# Mutating a nanobody against a bacterial DUF1289 domain-containing protein

The target was a bacterial DUF1289 domain-containing protein: MKPDTSTAMHQLIEQVRDSIPFSMPVSDLCSGICNGCSKKLIDYLDMELVDWEQRLDAGELPKLGDINRLAKTSWKIYRVLQKNQLIPE

The starting nanobody, numbered sequentially along its chain, was: EVQLVESGGGLVQPGGSLTLSCAASGFTSPIDVMAWYRQAPGKKRELVAYIESDGDTDYMKSVKGRFTISRDNAKNSVYLQMNSLRAEDTAVYYCAAKPAGGLTFYWGQGTLVTVSS

The two are predicted to dock like this:
């Protein structure tokens, strides 16, 4: 049995917050060649997580597609941060 | 229990070819991303290639044009065709899979590829 979508979304948000360096200072994001895209991506993802947290707190039940889209977006952002050497491996 | 089982590693001469295979079992959700990573002695593990369930792929720069990743969604299997192998491709190659809806990758035990004359 898969977890319900609310539990699944909470778990995903936790995984994203554990994996993405939302607290990284702008000076570390903007060192060297063109790290502005990394800041934009981190800020976008932070806004998405906050939005979902508020919707879940209000009792909204996410659809499976919402979870899959957030997971895919998060993974692609994680990959960009790796390519920009802002996170390991 | 989730399992990823790699096969196809071995000893090959420079310029040679190998095909790596990986079969995934025990997943309760569709697999979103399948990937190959490698780790050479004394080096960090690095992503070689990945393939999404819709067929989208990406490769590390040093293998583009030489390696081809493919998957068979019905068999939950991923393959890496490695051509024009070089000494620097020597590494333990790991299969990895990420189910839909999460960020967790599951890992195989690895298969050794040695490129040496």
């Amino acid at each position: 049995m898969k977890p319900d979508t609310s539990t699944a979304m909470h778990q995903l948000i936790e995984q994203v917050r554990d994996s993405i360096p939302f607290s990284m200072p702008v000076s570390d994001l903007c060192s060297g060649i063109c790290n502005g895209c990394s800041k934009k991506l981190i800020d976008y993802l932070d806004m998405e997580l906050v939005d979902w947290e508020q919707r879940l707190d209000a009792g909204e039940l996410p659809k499976l597609g919402d979870i899959n889209r957030l997971a895919k977006t998060s993974w692609k952002i994680y990959r960009v941060l790796q390519k920009n050497q802002l996170i390991p491996e | 229990e989730v399992q990823l089982v790699e096969s196809g590693g071995g000893l090959v001469q420079p310029g040679g070819s190998l095909t790596l295979s990986c079969a995934a079992s025990g997943f309760t959700s569709p697999i979103d991303v399948m990937a190959w990573y490698r780790q050479a002695p004394g080096k960090k593990r690095e992503l070689v290639a990945y393939i999404e369930s819709d067929g989208d792929t990406d490769y590390m720069k040093s293998v583009k044009g030489r390696f081809t990743i493919s998957r068979d969604n019905a068999k939950n299997s991923v393959y890496l065709q490695m051509n024009s192998l070089r000494a620097e491709d020597t590494a333990v190659y790991y299969c990895a899979a990420k189910p839909a809806g999460g960020l967790t990758f599951y890992w195989g035990q690895g298969t050794l590829v040695t490129v040496s004359s």

All structures and binding changes here were computed, not measured.

## The CDR3 loop

The first variant was K98→T + G102→S. The binder's K98 lay against target W75, while G102 only grazed target L12, Q15 and A71. With both mutations present, the binder's hold was predicted to loosen relative to the start. No reliable pose emerged, but threonine may have been too short to replace lysine's carbon chain against the tryptophan.

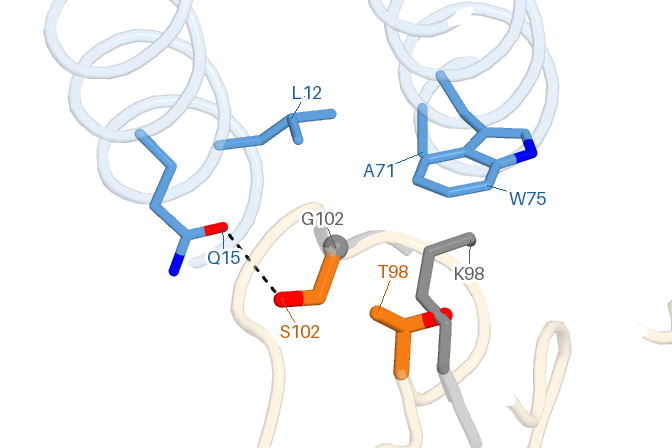
K98→T + G102→S, with old side chains in gray, new ones in orange, and target L12, Q15, A71 and W75 in blue. These views use one predicted model apiece and draw its polar contacts as dashes; the discussion ignores those that don't recur across predictions.

G101→Y + G102→A replaced two binder glycines: G101, whose backbone hydrogen-bonded to target N68, and the lightly engaged G102. The modeled complex suggested about the same binding, so the starting design stayed. Y101 rested on target I67, A102 remained marginal, and binder Y50 picked up target R79. The new packing may have offset the lost hydrogen bond.

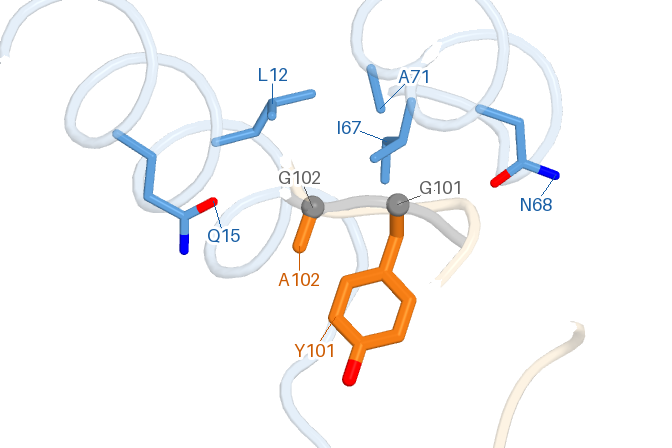
G101→Y + G102→A beside target I67, N68 and A71.

K98→I + G102→Y + L103→N revisited binder positions 98 and 102 and added L103, which sat among target Q15, V16, S74 and W75, its backbone hydrogen-bonded to Q15. Carrying these, the binder was predicted to bind worse than the start. It could not be placed confidently; plausibly, a polar amide was a poor substitute for well-packed leucine.

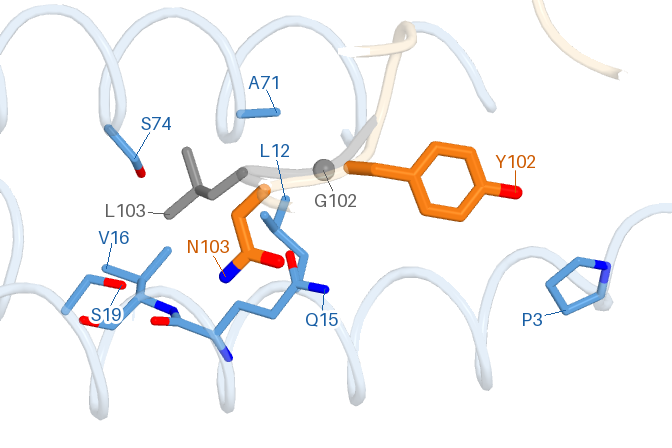
G102→Y + L103→N overlaid on the earlier pose, near target Q15, V16 and S74.

V33→I + G102→T + L103→F changed the same glycine and leucine along with CDR1's V33, which touched target W75. Once mutated, the binder was expected to grip more tightly, and this became the best design so far. F103 kept leucine's contacts and also reached target S19 and Y78, while I33 and T102 kept their predecessors' partners. Binder Y50 gained target R79, and binder K98 lost its packing on W75. Fuller filling of the site by the phenyl ring seemed the likeliest reason, though no variant isolated it.

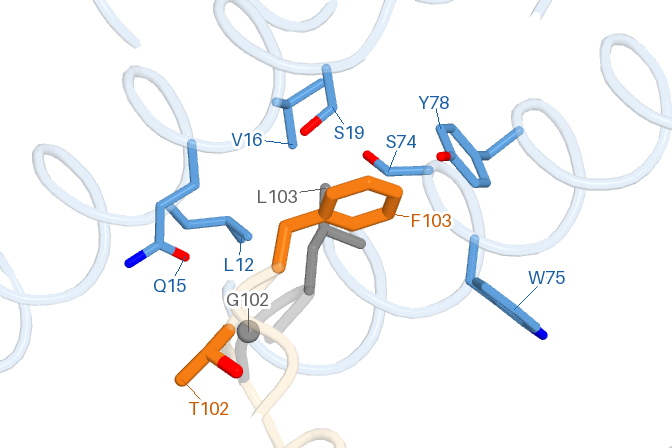
G102→T + L103→F among target Q15, V16, S19, W75 and Y78.

## Around target Q15, N68 and W75

T28→K + I33→Y + F103→Y altered the binder's T28, which had no stable partner, I33 on target W75, and F103 in the site between target Q15 and Y78. Afterward, the binder showed a large loss in predicted affinity against the best design so far. There was no dependable pose to inspect. Tyrosine might have crowded position 33, or buried a hydroxyl without a partner at 103.

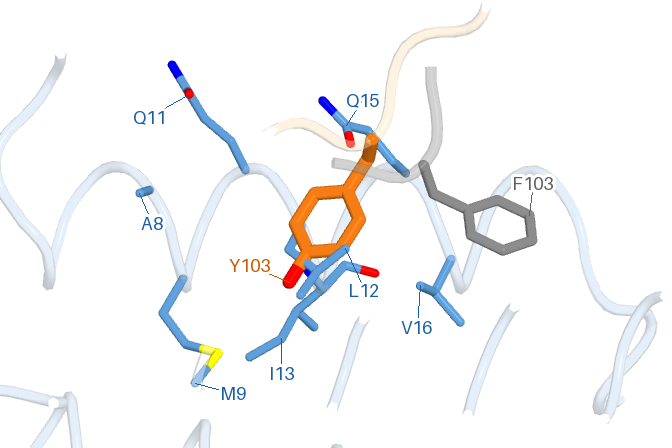
F103→Y overlaid on the earlier pose, near target L12, Q15 and V16.

In E52→D + A100→S + F103→N, binder E52 had started out salt-bridged to target K72 and K76, A100 brushed target N68, and F103 filled its site by Q15. With these present, the predicted hold loosened sharply. The model settled on no clear arrangement. Losing the ring was a likely cost, and the shorter aspartate may also have struggled to reach the lysines.

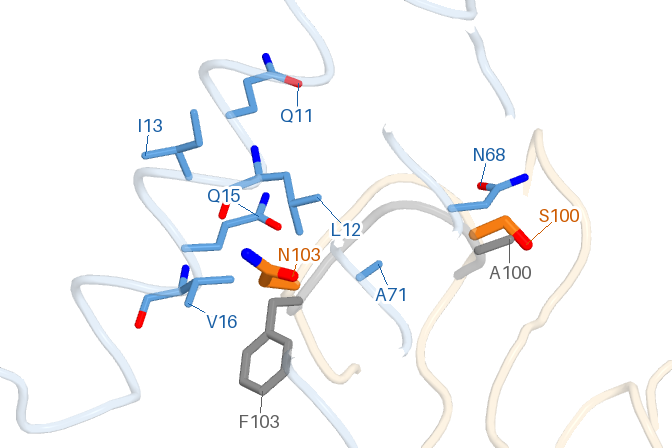
A100→S + F103→N overlaid on the earlier pose, near target Q15, V16 and N68.

K98→I + A100→L changed two CDR3 residues that by then only skimmed the target, K98 at A71 and A100 at N68. The modeled complex suggested much tighter binding, and both mutations were carried forward. I98 now packed against target W75 and L100 against N68. Elsewhere, binder Y50 gained a hydrogen bond to target R79, binder E52 and F105 gained packing on target K72 and Y78 respectively, and binder L47 left R79.

The two aliphatic side chains probably filled loose space and helped their neighbors settle, though their shares could not be separated. K98→I had also appeared in an earlier losing variant, a reminder that a combination's result is no verdict on each member.

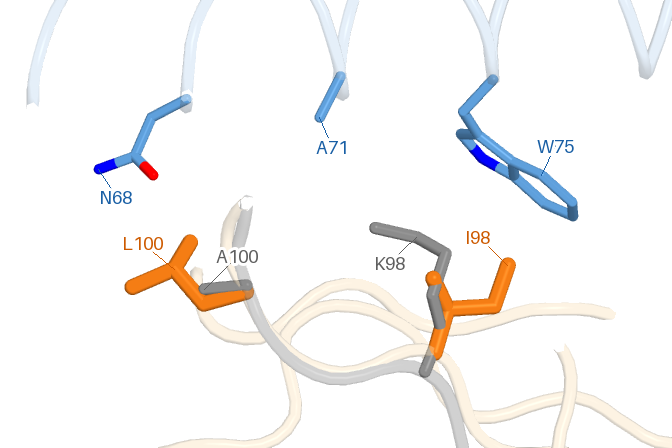
K98→I + A100→L beside target N68, A71 and W75.

P30→D + I33→F + F103→T involved binder P30, which had no lasting contact, and I33 and F103, both touching target W75. Carrying them, the binder was predicted to bind far worse than the best design so far. No trustworthy pose resulted. Threonine presumably covered too little of the phenylalanine's site, and a ring at 33 may again have been too bulky.

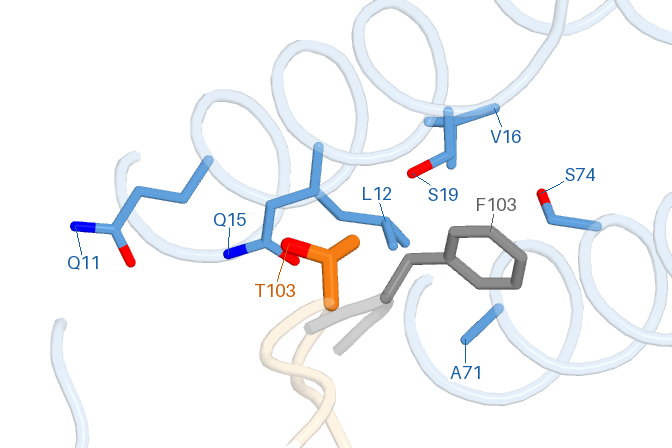
F103→T overlaid on the earlier pose, near target Q15, V16, S19 and S74.

F103→M + F105→W swapped two binder phenylalanines that both contacted target W75 and Y78. Once these were made, the binder was expected to grip far more loosely. W105 kept both partners. M103 retained the backbone hydrogen bond to target Q15 and gained L12, but lost V16 and S19. Flexible methionine may have fitted less snugly, or the larger indole may have strained the packing; the modest contact changes did not fully explain so large a drop.

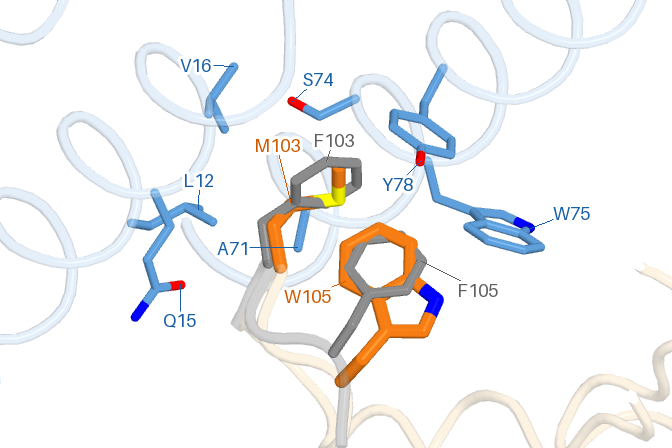
F103→M + F105→W among target L12, Q15, V16, W75 and Y78.

## The edge near target K83

S29→Q + D58→W paired binder S29, which lacked a steady contact, with CDR2's D58, salt-bridged to target K83. After these mutations, computed affinity fell far below that of the best design so far, and the pose was uncertain. Tryptophan could not preserve the charge pair, but accommodating its bulk may have been the greater problem.

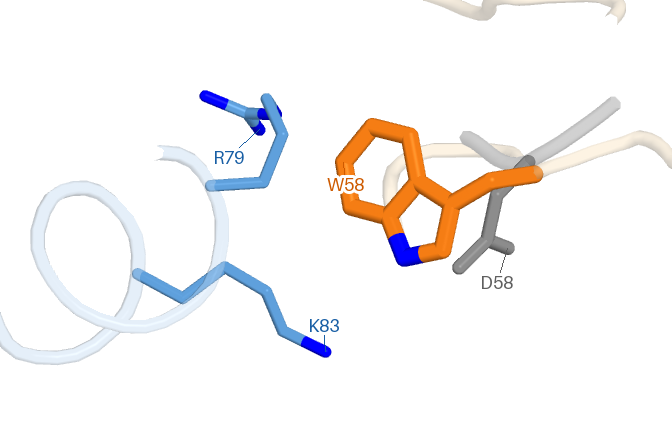
D58→W beside target R79 and K83.

## CDR3 along the target helices

L100→Y + F103→T replaced the binder's leucine on target N68 and its ring between target Q15 and Y78. With the pair present, the modeled hold weakened greatly. No firm pose was available, but the result fitted the idea that small polar residues left the site at 103 underfilled. Tyrosine at 100 could not be judged separately.

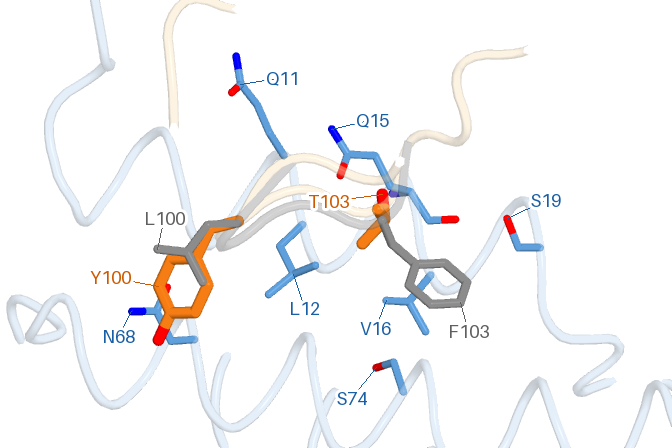
L100→Y + F103→T overlaid on the earlier pose, near target Q15, V16 and N68.

I98→R + F105→P changed two binder residues lying against target W75, with F105 also touching Y78. Modeling suggested far weaker binding and gave no convincing complex. Arginine would have brought charge into a largely nonpolar cluster, while proline removed an aromatic ring and could have distorted the loop's backbone.

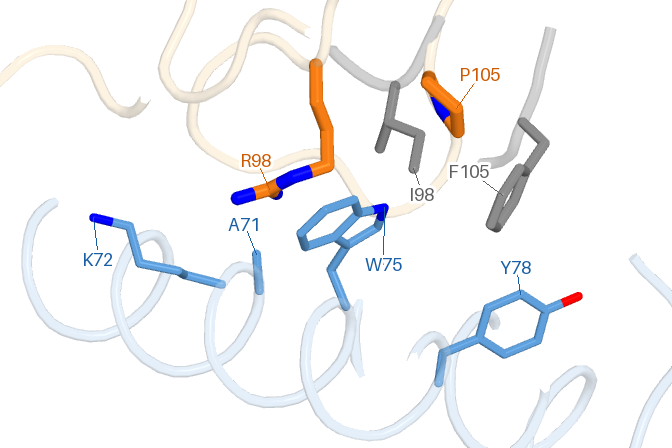
I98→R + F105→P near target K72, W75 and Y78.

L100→A + T102→V restored alanine where binder L100 met target N68, and altered T102, which skirted target L12, Q15 and A71. Carrying both, the binder was predicted to bind much worse. A100 hardly reached N68, V102 stayed as peripheral as threonine, and binder E52 lost its packing on target K72. That pointed toward leucine's reach being useful, although removing the threonine hydroxyl could also have mattered.

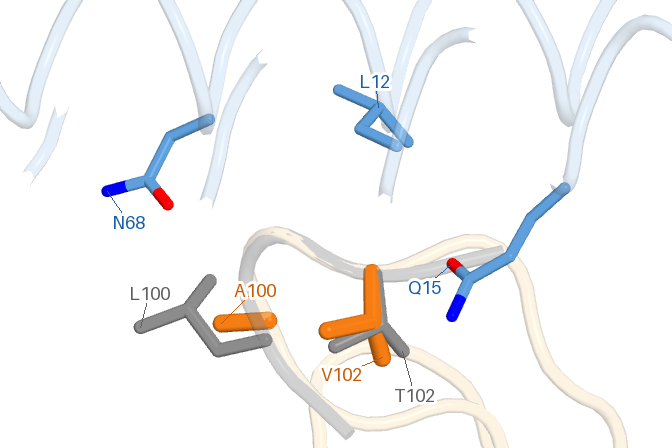
L100→A + T102→V beside target L12, Q15 and N68.

I98→F + T104→F put rings in place of binder I98, on target W75, and T104, hydrogen-bonded to target Q15. Once they were in, the expected grip was far looser than that of the best design so far. The geometry remained unresolved. Phenylalanine has no hydroxyl to offer Q15, and at 98 it may have crowded the tryptophan.

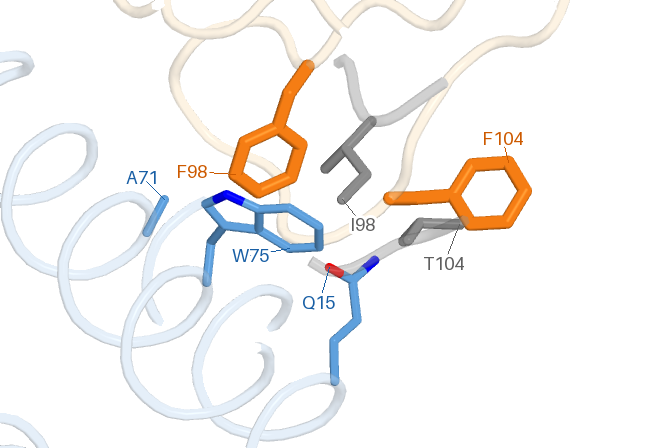
I98→F + T104→F near target Q15, A71 and W75.

## CDR2 and the neighboring loops

Y50→I + D58→E altered binder Y50, which lay against target W75 and R79 and hydrogen-bonded to the latter, and D58, the partner of target K83. Afterward, the binder showed a steep loss in predicted affinity, with no reliable pose. Because glutamate kept the negative charge, losing tyrosine's ring and hydroxyl seemed the likelier cause, though the longer acid was not cleared.

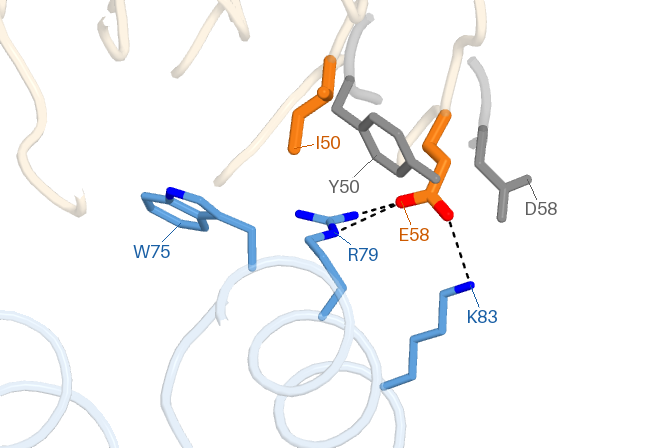
Y50→I + D58→E beside target W75, R79 and K83.

Y50→I + T102→L combined the same tyrosine replacement with a change at binder T102, only lightly touching target L12, Q15 and A71. With these present, the hold was predicted to slacken greatly, and the binder again lacked a clear placement. Two large losses sharing Y50→I strengthened the case for tyrosine, whose flat face suits both tryptophan and arginine, without proving it.

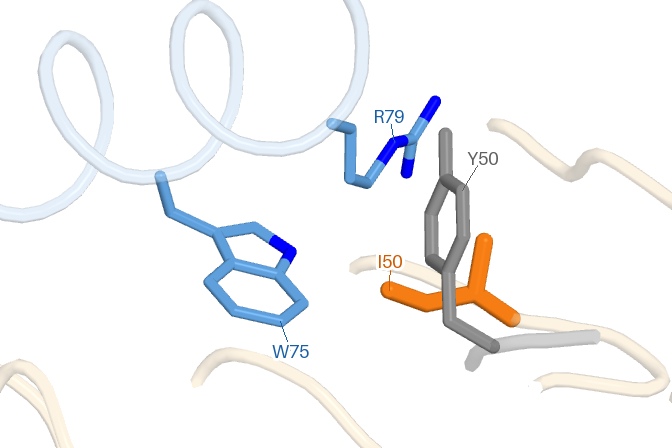
Y50→I beside target W75 and R79.

Y50→R + G101→K + F103→N replaced two of the binder's aromatic contacts with target W75, plus G101, which grazed target L12, I67, N68 and A71. The model suggested much weaker binding and offered no secure pose. Besides removing both rings, the variant put a positive charge near target R79, where repulsion may have added to the cost.

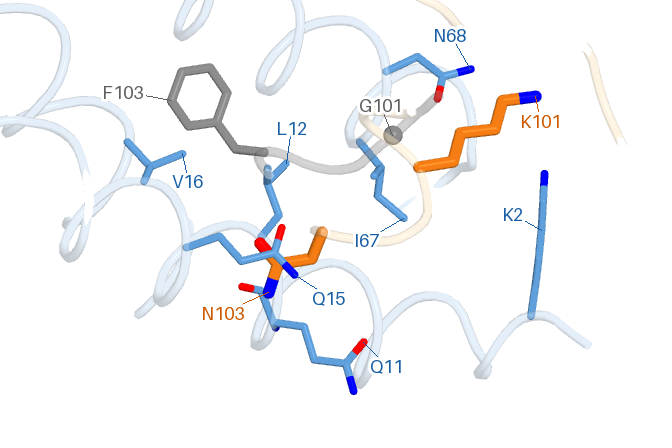
G101→K + F103→N overlaid on the earlier pose, near target L12, Q15, I67 and N68.

I33→L + E52→H changed binder I33, on target W75, and E52, which packed against and salt-bridged to target K72. Carrying these, the binder was computed to bind far worse. New contacts could not be assigned with confidence. Histidine lacks the negative charge that suited the lysine, and leucine's different branching may have fitted the tryptophan less well.

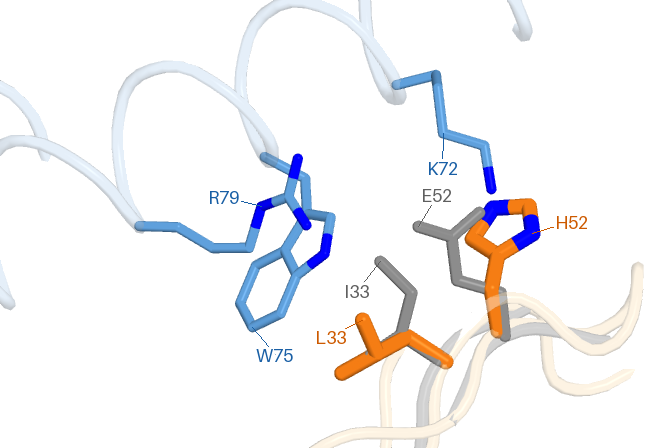
I33→L + E52→H overlaid on the earlier pose, near target K72, W75 and R79.

S29→L + T57→K changed a CDR1 and a CDR2 residue, neither in steady contact with the target. Once both were made, the binder was expected to grip more tightly, and it became the best design so far. L29 just brushed target K2, K57 found no stable partner, and binder D58 lost its salt bridge to target K83. These contacts did not explain the gain, but they suggested that the bridge was dispensable.

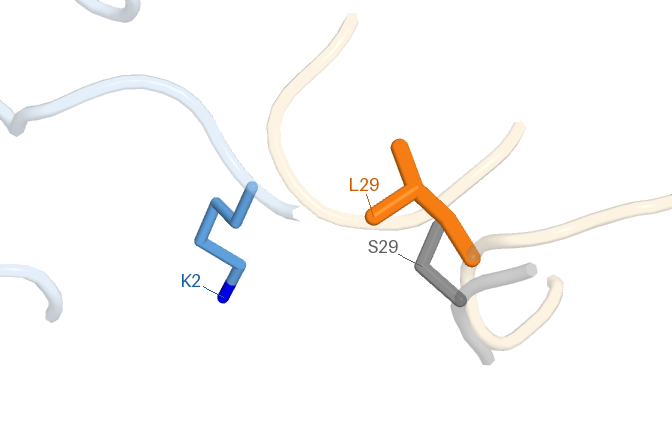
S29→L beside target K2.

## The whole interface

The best design overall carried S29→L + V33→I + T57→K + K98→I + A100→L + G102→T + L103→F and was predicted to bind far better than the start, with a confidently modeled interface.

Its sequence was: EVQLVESGGGLVQPGGSLTLSCAASGFTLPIDIMAWYRQAPGKKRELVAYIESDGDKDYMKSVKGRFTISRDNAKNSVYLQMNSLRAEDTAVYYCAAIPLGTFTFYWGQGTLVTVSS

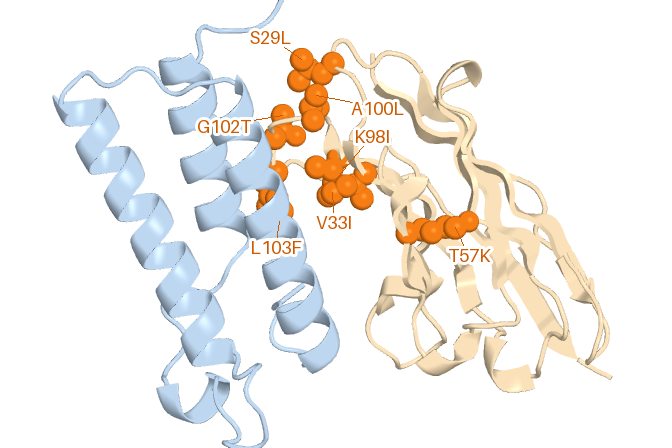
The final complex, with the target in pale blue, the binder in pale orange, and side chains that differ from the start as orange spheres.

The predictions favored surrounding target W75 with nonpolar and aromatic side chains, supplied by binder I33, L47, Y50, I98, F103 and F105. Shape appeared to matter as much as hydrophobicity: the preferred set had isoleucine at 33 and 98, tyrosine at 50, and phenylalanine at 103 and 105. F103 spanned target Q15, V16 and S19 on one side and S74, W75 and Y78 on the other, while leucine at binder position 100 extended the packing to target N68.

Around that core, the favored design matched polar groups. Binder D32 and E52 formed salt bridges with target K72, binder T104 and the F103 backbone hydrogen-bonded to target Q15, and framework Y37 hydrogen-bonded to target Q82.

The predictions disfavored variants with small polar residues, methionine or tyrosine at binder position 103, rings at 33 or 98, or replacements for Y50, E52, T104 or F105. Every variant combined mutations, so these preferences are best used as hypotheses to test one position at a time.